The target is a stress-response A/B barrel domain-containing protein from Actinomycetota.

Target sequence: MNTPGSIVHVVMTQWRADAPSEAFAEIKAIIGRFQAEIPGIVSVVEGASVSTEGLESGFEWALVVTFESKAARDGYLDHPTHLPVAALIGKWAERVVVFDLSA

Starting nanobody (VHH), numbered sequentially along the chain: EVQLVESGGGLVQPGGSLRLSCAASGRKLSALANAWYRQAPGKGRELVAGINIEDETYYADSVKGRFTISRDNAKNTLYLQMNSLRPEDTAVYYCAAGHPYIGNLRGARASDFDYWGQGTLVTVSS

The two are predicted to dock like this:
Amino acid sequence: MNTPGSIVHVVMTQWRADAPSEAFAEIKAIIGRFQAEIPGIVSVVEGASVSTEGLESGFEWALVVTFESKAARDGYLDHPTHLPVAALIGKWAERVVVFDLSA
Amino acid sequence: EVQLVESGGGLVQPGGSLRLSCAASGRKLSALANAWYRQAPGKGRELVAGINIEDETYYADSVKGRFTISRDNAKNTLYLQMNSLRPEDTAVYYCAAGHPYIGNLRGARASDFDYWGQGTLVTVSS
Repeated sequence: MNTPGSIVHVVMTQWRADAPSEAFAEIKAIIGRFQAEIPGIVSVVEGASVSTEGLESGFEWALVVTFESKAARDGYLDHPTHLPVAALIGKWAERVVVFDLSA
Repeated sequence: EVQLVESGGGLVQPGGSLRLSCAASGRKLSALANAWYRQAPGKGRELVAGINIEDETYYADSVKGRFTISRDNAKNTLYLQMNSLRPEDTAVYYCAAGHPYIGNLRGARASDFDYWGQGTLVTVSS
């Protein structure tokens, strides 16, 4: 349940063919620390697509972070716990899309 | 709101040096991909140098060995030290910042950068 002013931050990736499983494990481990270390996170979900519709257009993985406010989302973008995940995505993703919505 | 403001341009003789600065506000440069671009009269913008959030740097072949990009995270400021300047370095120089998901700065296009300064003119002439 979201309050007025909540932000849902959605990231989707298509990975490079040579992306190692160690990078995925590291990303998952760091994301597991998000809610404890980054203020204003309501929820964090990540995972591979489980869609049966076949409409992913090549995207394989998503991260969804719900923030209590725009200020919390803005702090996350510069937060040191988040930055290593951003670096790993930048290194290993072939494509990245990011979509933020108010909920 | 992210703002980038360049300074340090000017007229310099061939062989001279200049240091460009780009002061940022609204976001931390350490959380973004950072770059210097330049645009000579009548030409498109060309990537000169870049630095990513892991402090890995890239330089165009035309400036390698002469220019150095650096970032002062405490001042939220990006620098370009330009040494051994040549007339062909004459251009408007732009500070740019883009999302950290730009994976390869060597292949980055200007359209990959969301934030741009207004530019600072560097003229290299005797």

All structures and effects on binding here are computed, so treat them as plausible guesses rather than measurements.

## Candidate 1: D114Q

D114Q makes predicted binding much stronger. Position 114 lies in the binder's CDR3 loop, and neither the old aspartate nor the new glutamine keeps up any contact with the target. The substitution removes a negative charge, but the contacts do not explain the gain. Gln114 joins the parent sequence, the best design so far and the base for the next candidate.

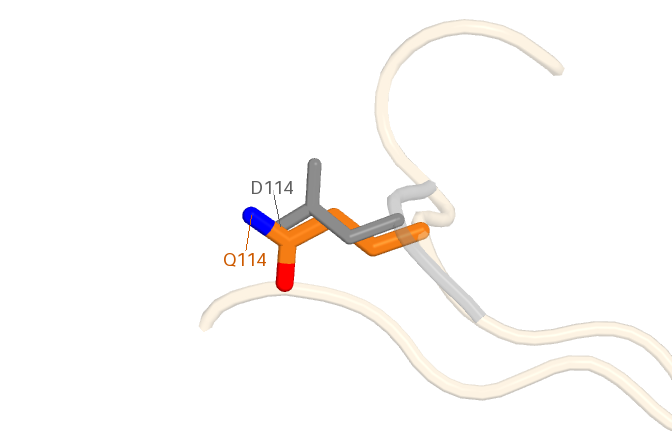
D114Q, with the old side chain in gray and the new one in orange; target residues, blue in close-ups, are too distant to appear here. Here and below, any dashes link polar atoms that lie close in one sampled model; some don't hold up in repeat predictions, and the text doesn't count them.

## Candidate 2: G103Y

Swapping in G103Y is expected to leave the nanobody a stronger binder. In CDR3, Gly103 only grazes the target's Gly90, whereas tyrosine rests against both Gly90 and Lys91 in a target helix. A glycine leaves the helix surface exposed, and covering it with a side chain plausibly helps. The binder's Ile53, in CDR2, also shifts its contact from target Ala86 to Leu83. Tyr103 is carried forward.

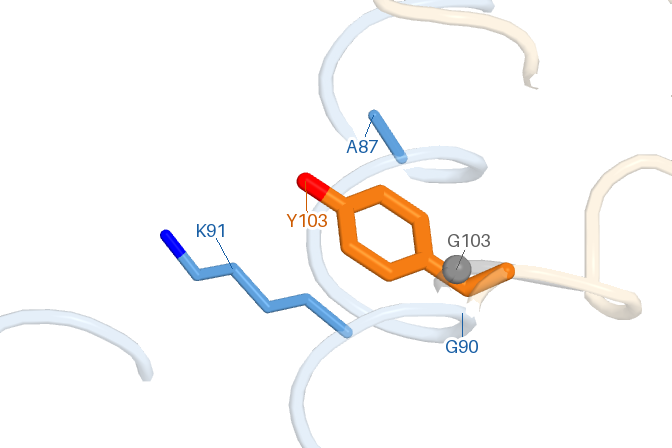
G103Y beside target residues Ala87, Gly90 and Lys91.

## Candidate 3: Y103R

The Y103R variant is one to drop, as it is predicted to bind far worse than the parent sequence. Arginine still touches the target's Gly90 and forms a salt bridge with Glu94, but it loses Lys91 and brings its positive charge near the target's Arg16. The repulsion and lost packing may outweigh the new ion pair.

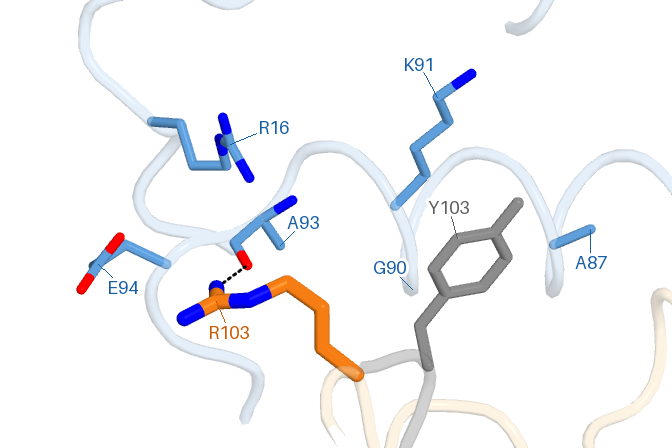
Y103R with target residues including Arg16, Gly90, Lys91 and Glu94.

## Candidate 4: A31E and Y101I

Predicted affinity with A31E and Y101I is severely compromised. In the parent sequence, Ala31 of CDR1 sits against the target's Asp78, while Tyr101 of CDR3 covers the target's Ala86, Ile89, Gly90 and Val96. The variant cannot be placed reliably on the target, so its contacts are unknown. Glutamate might repel Asp78, and isoleucine might cover too little of that nonpolar patch, but the effects cannot be separated.

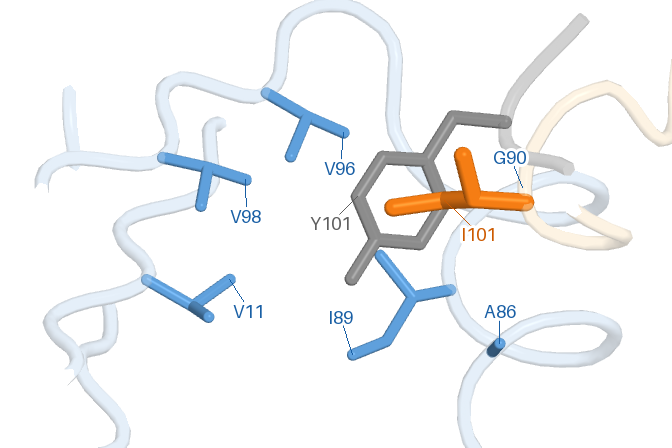
Y101I with target residues including Ala86, Ile89, Gly90 and Val96.

## Candidate 5: K28S and Y101F

With K28S and Y101F, the binder underperforms the parent sequence in the predictions. In CDR1, Ser28 keeps the backbone hydrogen bond to target Asp78 but gives up the packing that lysine provides there. Phe101 retains the tyrosine's contacts and adds target Val98, and the binder's Arg27 picks up target Leu77. These additions are evidently not enough. The cost could come from losing the lysine side chain, the tyrosine hydroxyl or both.

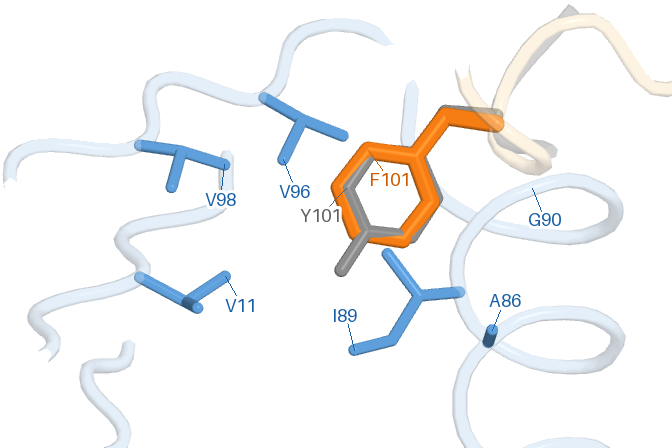
Y101F with target residues including Ala86, Ile89, Val96 and Val98.

## Candidate 6: Y101E

The modelled complex with the binder bearing Y101E is likely far looser than with the parent sequence. No dependable binding arrangement emerges, and this time position 101 is the only change. Tyrosine lies on a largely nonpolar part of the target, around Ile89 and Val96. A glutamate there would probably have to shed water without finding a positive partner in return.

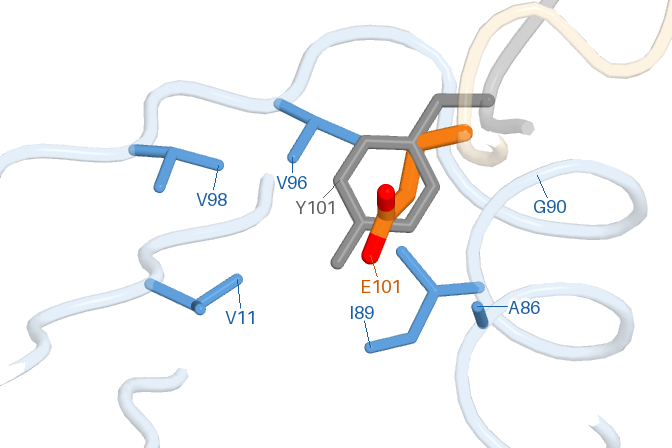
Y101E with target residues including Val11, Ile89 and Val96.

## Candidate 7: A31P

A31P makes computed binding weaker. Proline touches the target's Leu83 instead of Asp78, and the binder's nearby Lys28 loses both its backbone hydrogen bond and its packing with Asp78. Proline restricts the backbone and has no amide hydrogen, so it may bend CDR1 away from the shape that holds this aspartate.

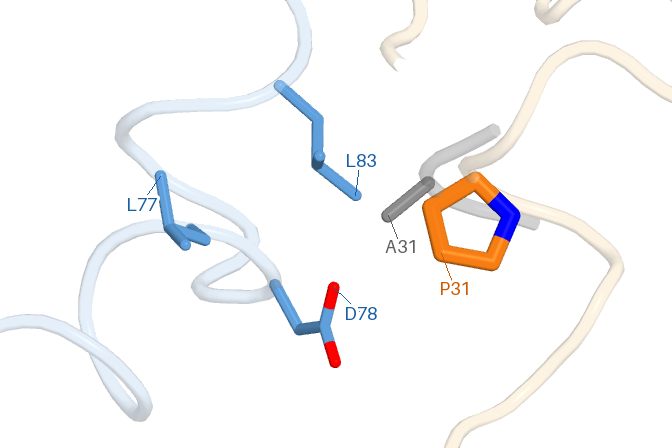
A31P beside target residues Leu77, Asp78 and Leu83.

## Candidate 8: Y103D

Swapping in Y103D is predicted to leave the nanobody a weaker binder. Aspartate still meets the target's Gly90 and Lys91, while the binder's Ile53 moves from target Leu83 back to Ala86. An acid beside a lysine might look attractive, but no salt bridge appears. One possible reading is that the charge is partly buried without compensation.

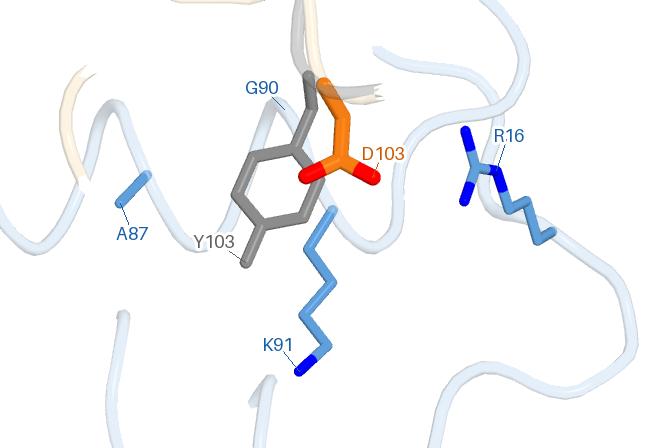
Y103D with target residues Arg16, Ala87, Gly90 and Lys91.

## Candidate 9: R27F

The R27F variant is set aside, with far worse predicted binding. Arg27, in the binder's CDR1, lies against the target's Asp78 and forms a salt bridge with it. With phenylalanine, the binder's placement becomes uncertain. The ring offers a carboxylate neither a positive charge nor a hydrogen bond donor, which probably accounts for the loss.

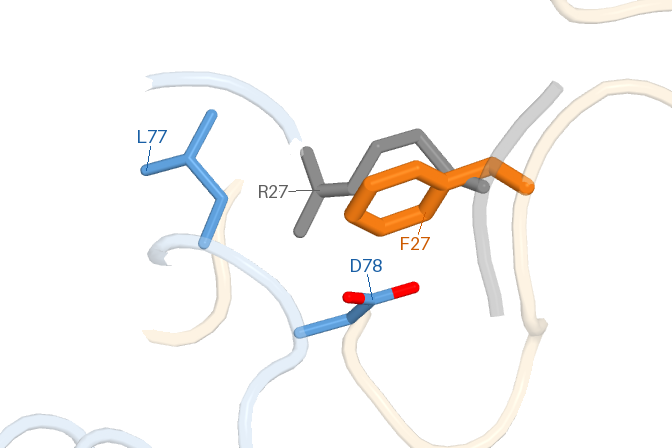
R27F beside target residues Leu77 and Asp78.

## Candidate 10: Y103N

Predicted affinity with Y103N is essentially unaltered. Asparagine contacts the target's Gly90 and Lys91 as tyrosine does, so an aromatic ring seems unnecessary here. The binder's Ile53 returns to target Ala86, just as it does with Arg103 and Asp103, which makes that shift an unlikely cause of their losses. Asparagine and aspartate are similar in size, pointing to charge as the aspartate's problem. With no gain on offer, the parent sequence keeps Tyr103.

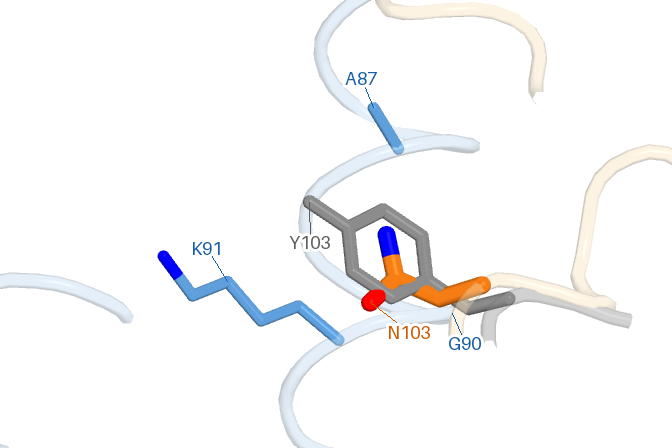
Y103N beside target residues Ala87, Gly90 and Lys91.

## Candidate 11: A31N and E54W

With A31N and E54W, the binder is predicted to fall far short of the parent sequence. Before the change, Ala31 touches target Asp78, and Glu54 of CDR2 touches target Ala87. Afterward, there is no trustworthy model of the interface. Both new side chains are larger and could crowd the target's helices, but neither is tested alone.

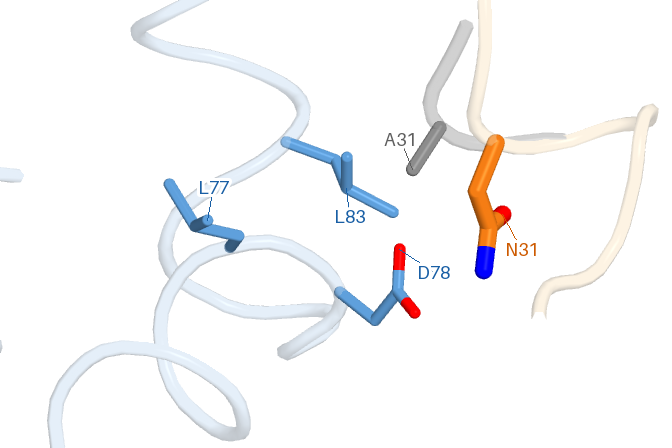
A31N beside target residues Leu77, Asp78 and Leu83.

## Candidate 12: K28R and Y101D

The complex bearing K28R and Y101D is expected to be much looser than that of the parent sequence. Its geometry is too uncertain to assign contacts. Arginine preserves the positive charge of Lys28 near target Asp78, whereas aspartate puts a short acid in place of the ring covering target Ile89 and Val96. The resemblance to Y101E makes Y101D the likelier culprit, though K28R may contribute.

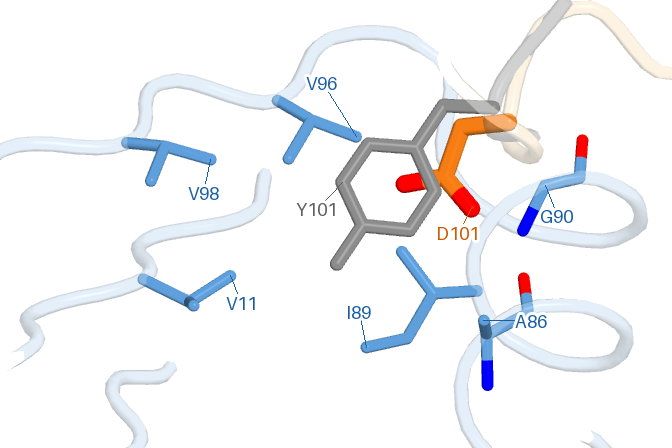
Y101D, laid onto the earlier design's pose, with target residues including Ala86, Ile89 and Val96.

## Candidate 13: R27S

R27S makes modelled binding much weaker. Serine can still hydrogen bond to target Asp78, but the arginine's salt bridge and packing disappear, as does the backbone hydrogen bond from the binder's Lys28. Elsewhere, Tyr101 gains target Val11, and Ile53 trades target Leu83 for Ala86. A small polar side chain apparently cannot replace the reach and charge of arginine.

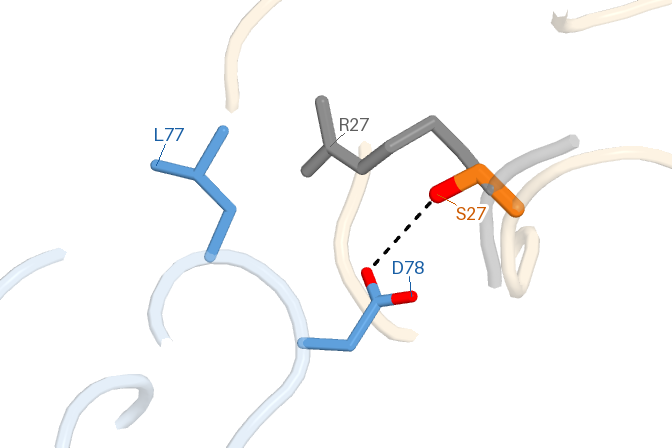
R27S beside target residues Leu77 and Asp78.

## Candidate 14: R27Y

Swapping in R27Y is expected to leave a far weaker binder. The prediction does not settle on a convincing complex. Tyrosine has a hydroxyl that could donate a hydrogen bond, but like phenylalanine and serine it cannot form a salt bridge with target Asp78. That shared lack is the simplest explanation for all three results.

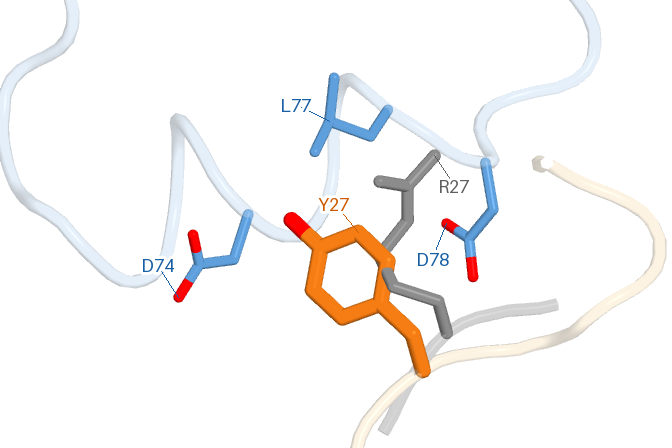
R27Y with target residues Asp74, Leu77 and Asp78.

## Candidate 15: Y101I and Y103Q

The variant with Y101I and Y103Q is dropped, since its computed binding is far worse. Ile101 keeps the target's Gly90 and Val96 but no longer reaches Ala86 or Ile89. Gln103 holds on to target Gly90 and exchanges Lys91 for Ala87. Because another amide, asparagine, is tolerated at 103, reduced coverage at 101 seems the more probable cause, although this pair cannot prove it.

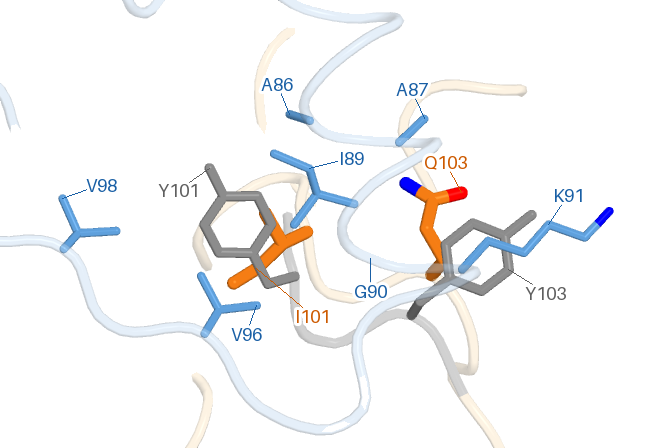
Y101I and Y103Q with target residues including Ala86, Ile89, Gly90, Lys91 and Val96.

## Candidate 16: S30R and N104D

Predicted affinity with S30R and N104D is improved. Position 30 in CDR1 only brushes the target's Leu83, whether it holds serine or arginine, and position 104 in CDR3 has no lasting target contact before or after. The contacts therefore leave the gain unexplained, and neither substitution can take the credit alone. Both enter the parent sequence.

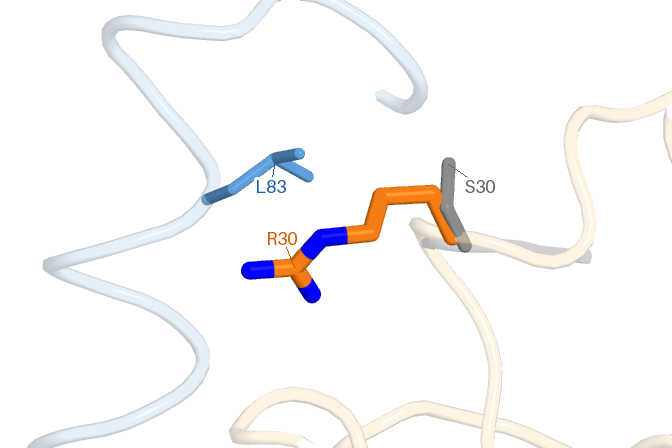
S30R beside target residue Leu83.

## Candidate 17: R27K and Y103E

With R27K and Y103E, the binder is predicted to trail the new parent sequence by a wide margin. Its position on the target is unresolved. Lysine keeps a positive charge for target Asp78, but is shorter than arginine and lacks its flat, hydrogen-bonding guanidinium group. Glutamate adds a charge where Tyr103 now lies against target Ala87, Gly90 and Lys91. Either could hurt, so whether lysine alone would serve at 27 remains open.

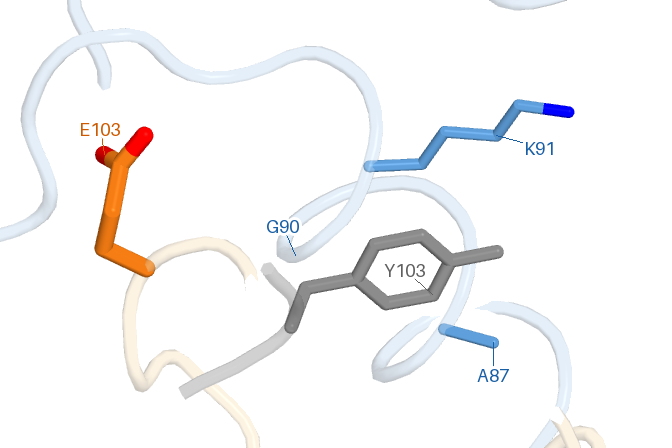
Y103E, laid onto the earlier design's pose, with target residues Ala87, Gly90 and Lys91.

## Candidate 18: R27F and Y103F

The modelled complex bearing R27F and Y103F is likely much looser than with the parent sequence. Again, no reliable interface can be read. Phe27 cannot supply the salt bridge to target Asp78, and Phe103 removes the hydroxyl from the ring beside target Gly90 and Lys91. R27F alone already causes a large predicted loss, so this result says little about Y103F.

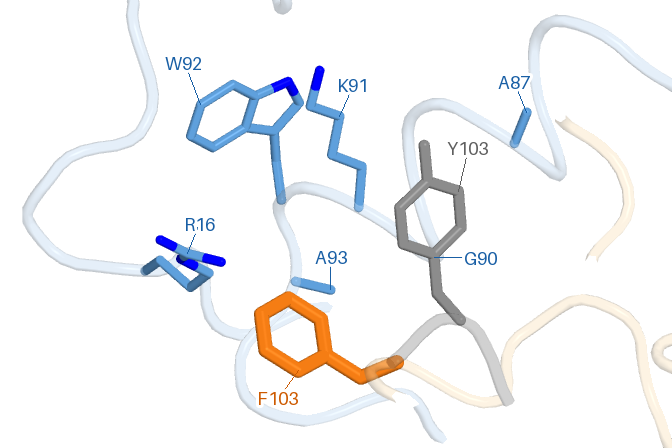
Y103F, laid onto the earlier design's pose, with target residues including Ala87, Gly90 and Lys91.

## What this target wants from a binder

The best design overall is candidate 16, which carries S30R, G103Y, N104D and D114Q. It is predicted to bind far better than the starting nanobody, with moderate confidence in the modelled interface.

Final sequence: EVQLVESGGGLVQPGGSLRLSCAASGRKLRALANAWYRQAPGKGRELVAGINIEDETYYADSVKGRFTISRDNAKNTLYLQMNSLRPEDTAVYYCAAGHPYIYDLRGARASDFQYWGQGTLVTVSS

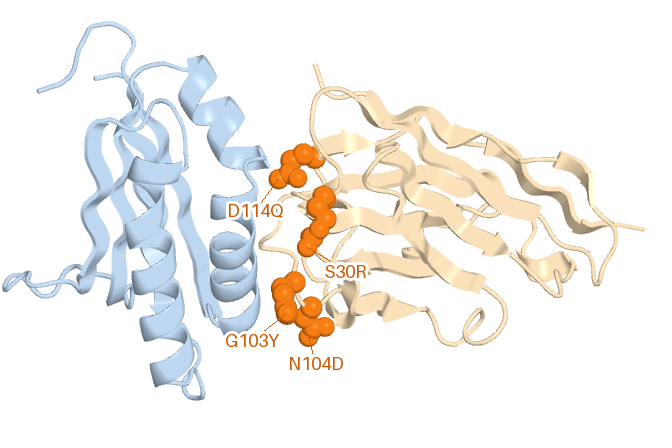
The final complex, with the target in pale blue, the binder in pale orange and the side chains that differ from the start as orange spheres.

The predictions favor a binder that holds the target's Asp78 with CDR1. Arg27 supplies the salt bridge, Lys28 adds a backbone hydrogen bond and packing, and the small Ala31 fits alongside. Serine or an aromatic residue at 27 is strongly disfavored, and proline at 31 also costs predicted affinity.

They also favor covering the target's largely nonpolar surface. The binder's Ile53, Glu54 and Pro100 sit around target Ala86 and Ala87, while Tyr101 spans target Ala86, Ile89, Gly90 and Val96. Tyrosine is the best-supported choice at 101, and an acid is the clearest thing to avoid. At binder position 103, a neutral side chain that reaches target Gly90 and Lys91, such as tyrosine or asparagine, fares better than glycine, aspartate or arginine.

Finally, the predictions favor the binder's Gln114 and the pairing of Arg30 with Asp104, even though these residues make little or no direct contact with the target.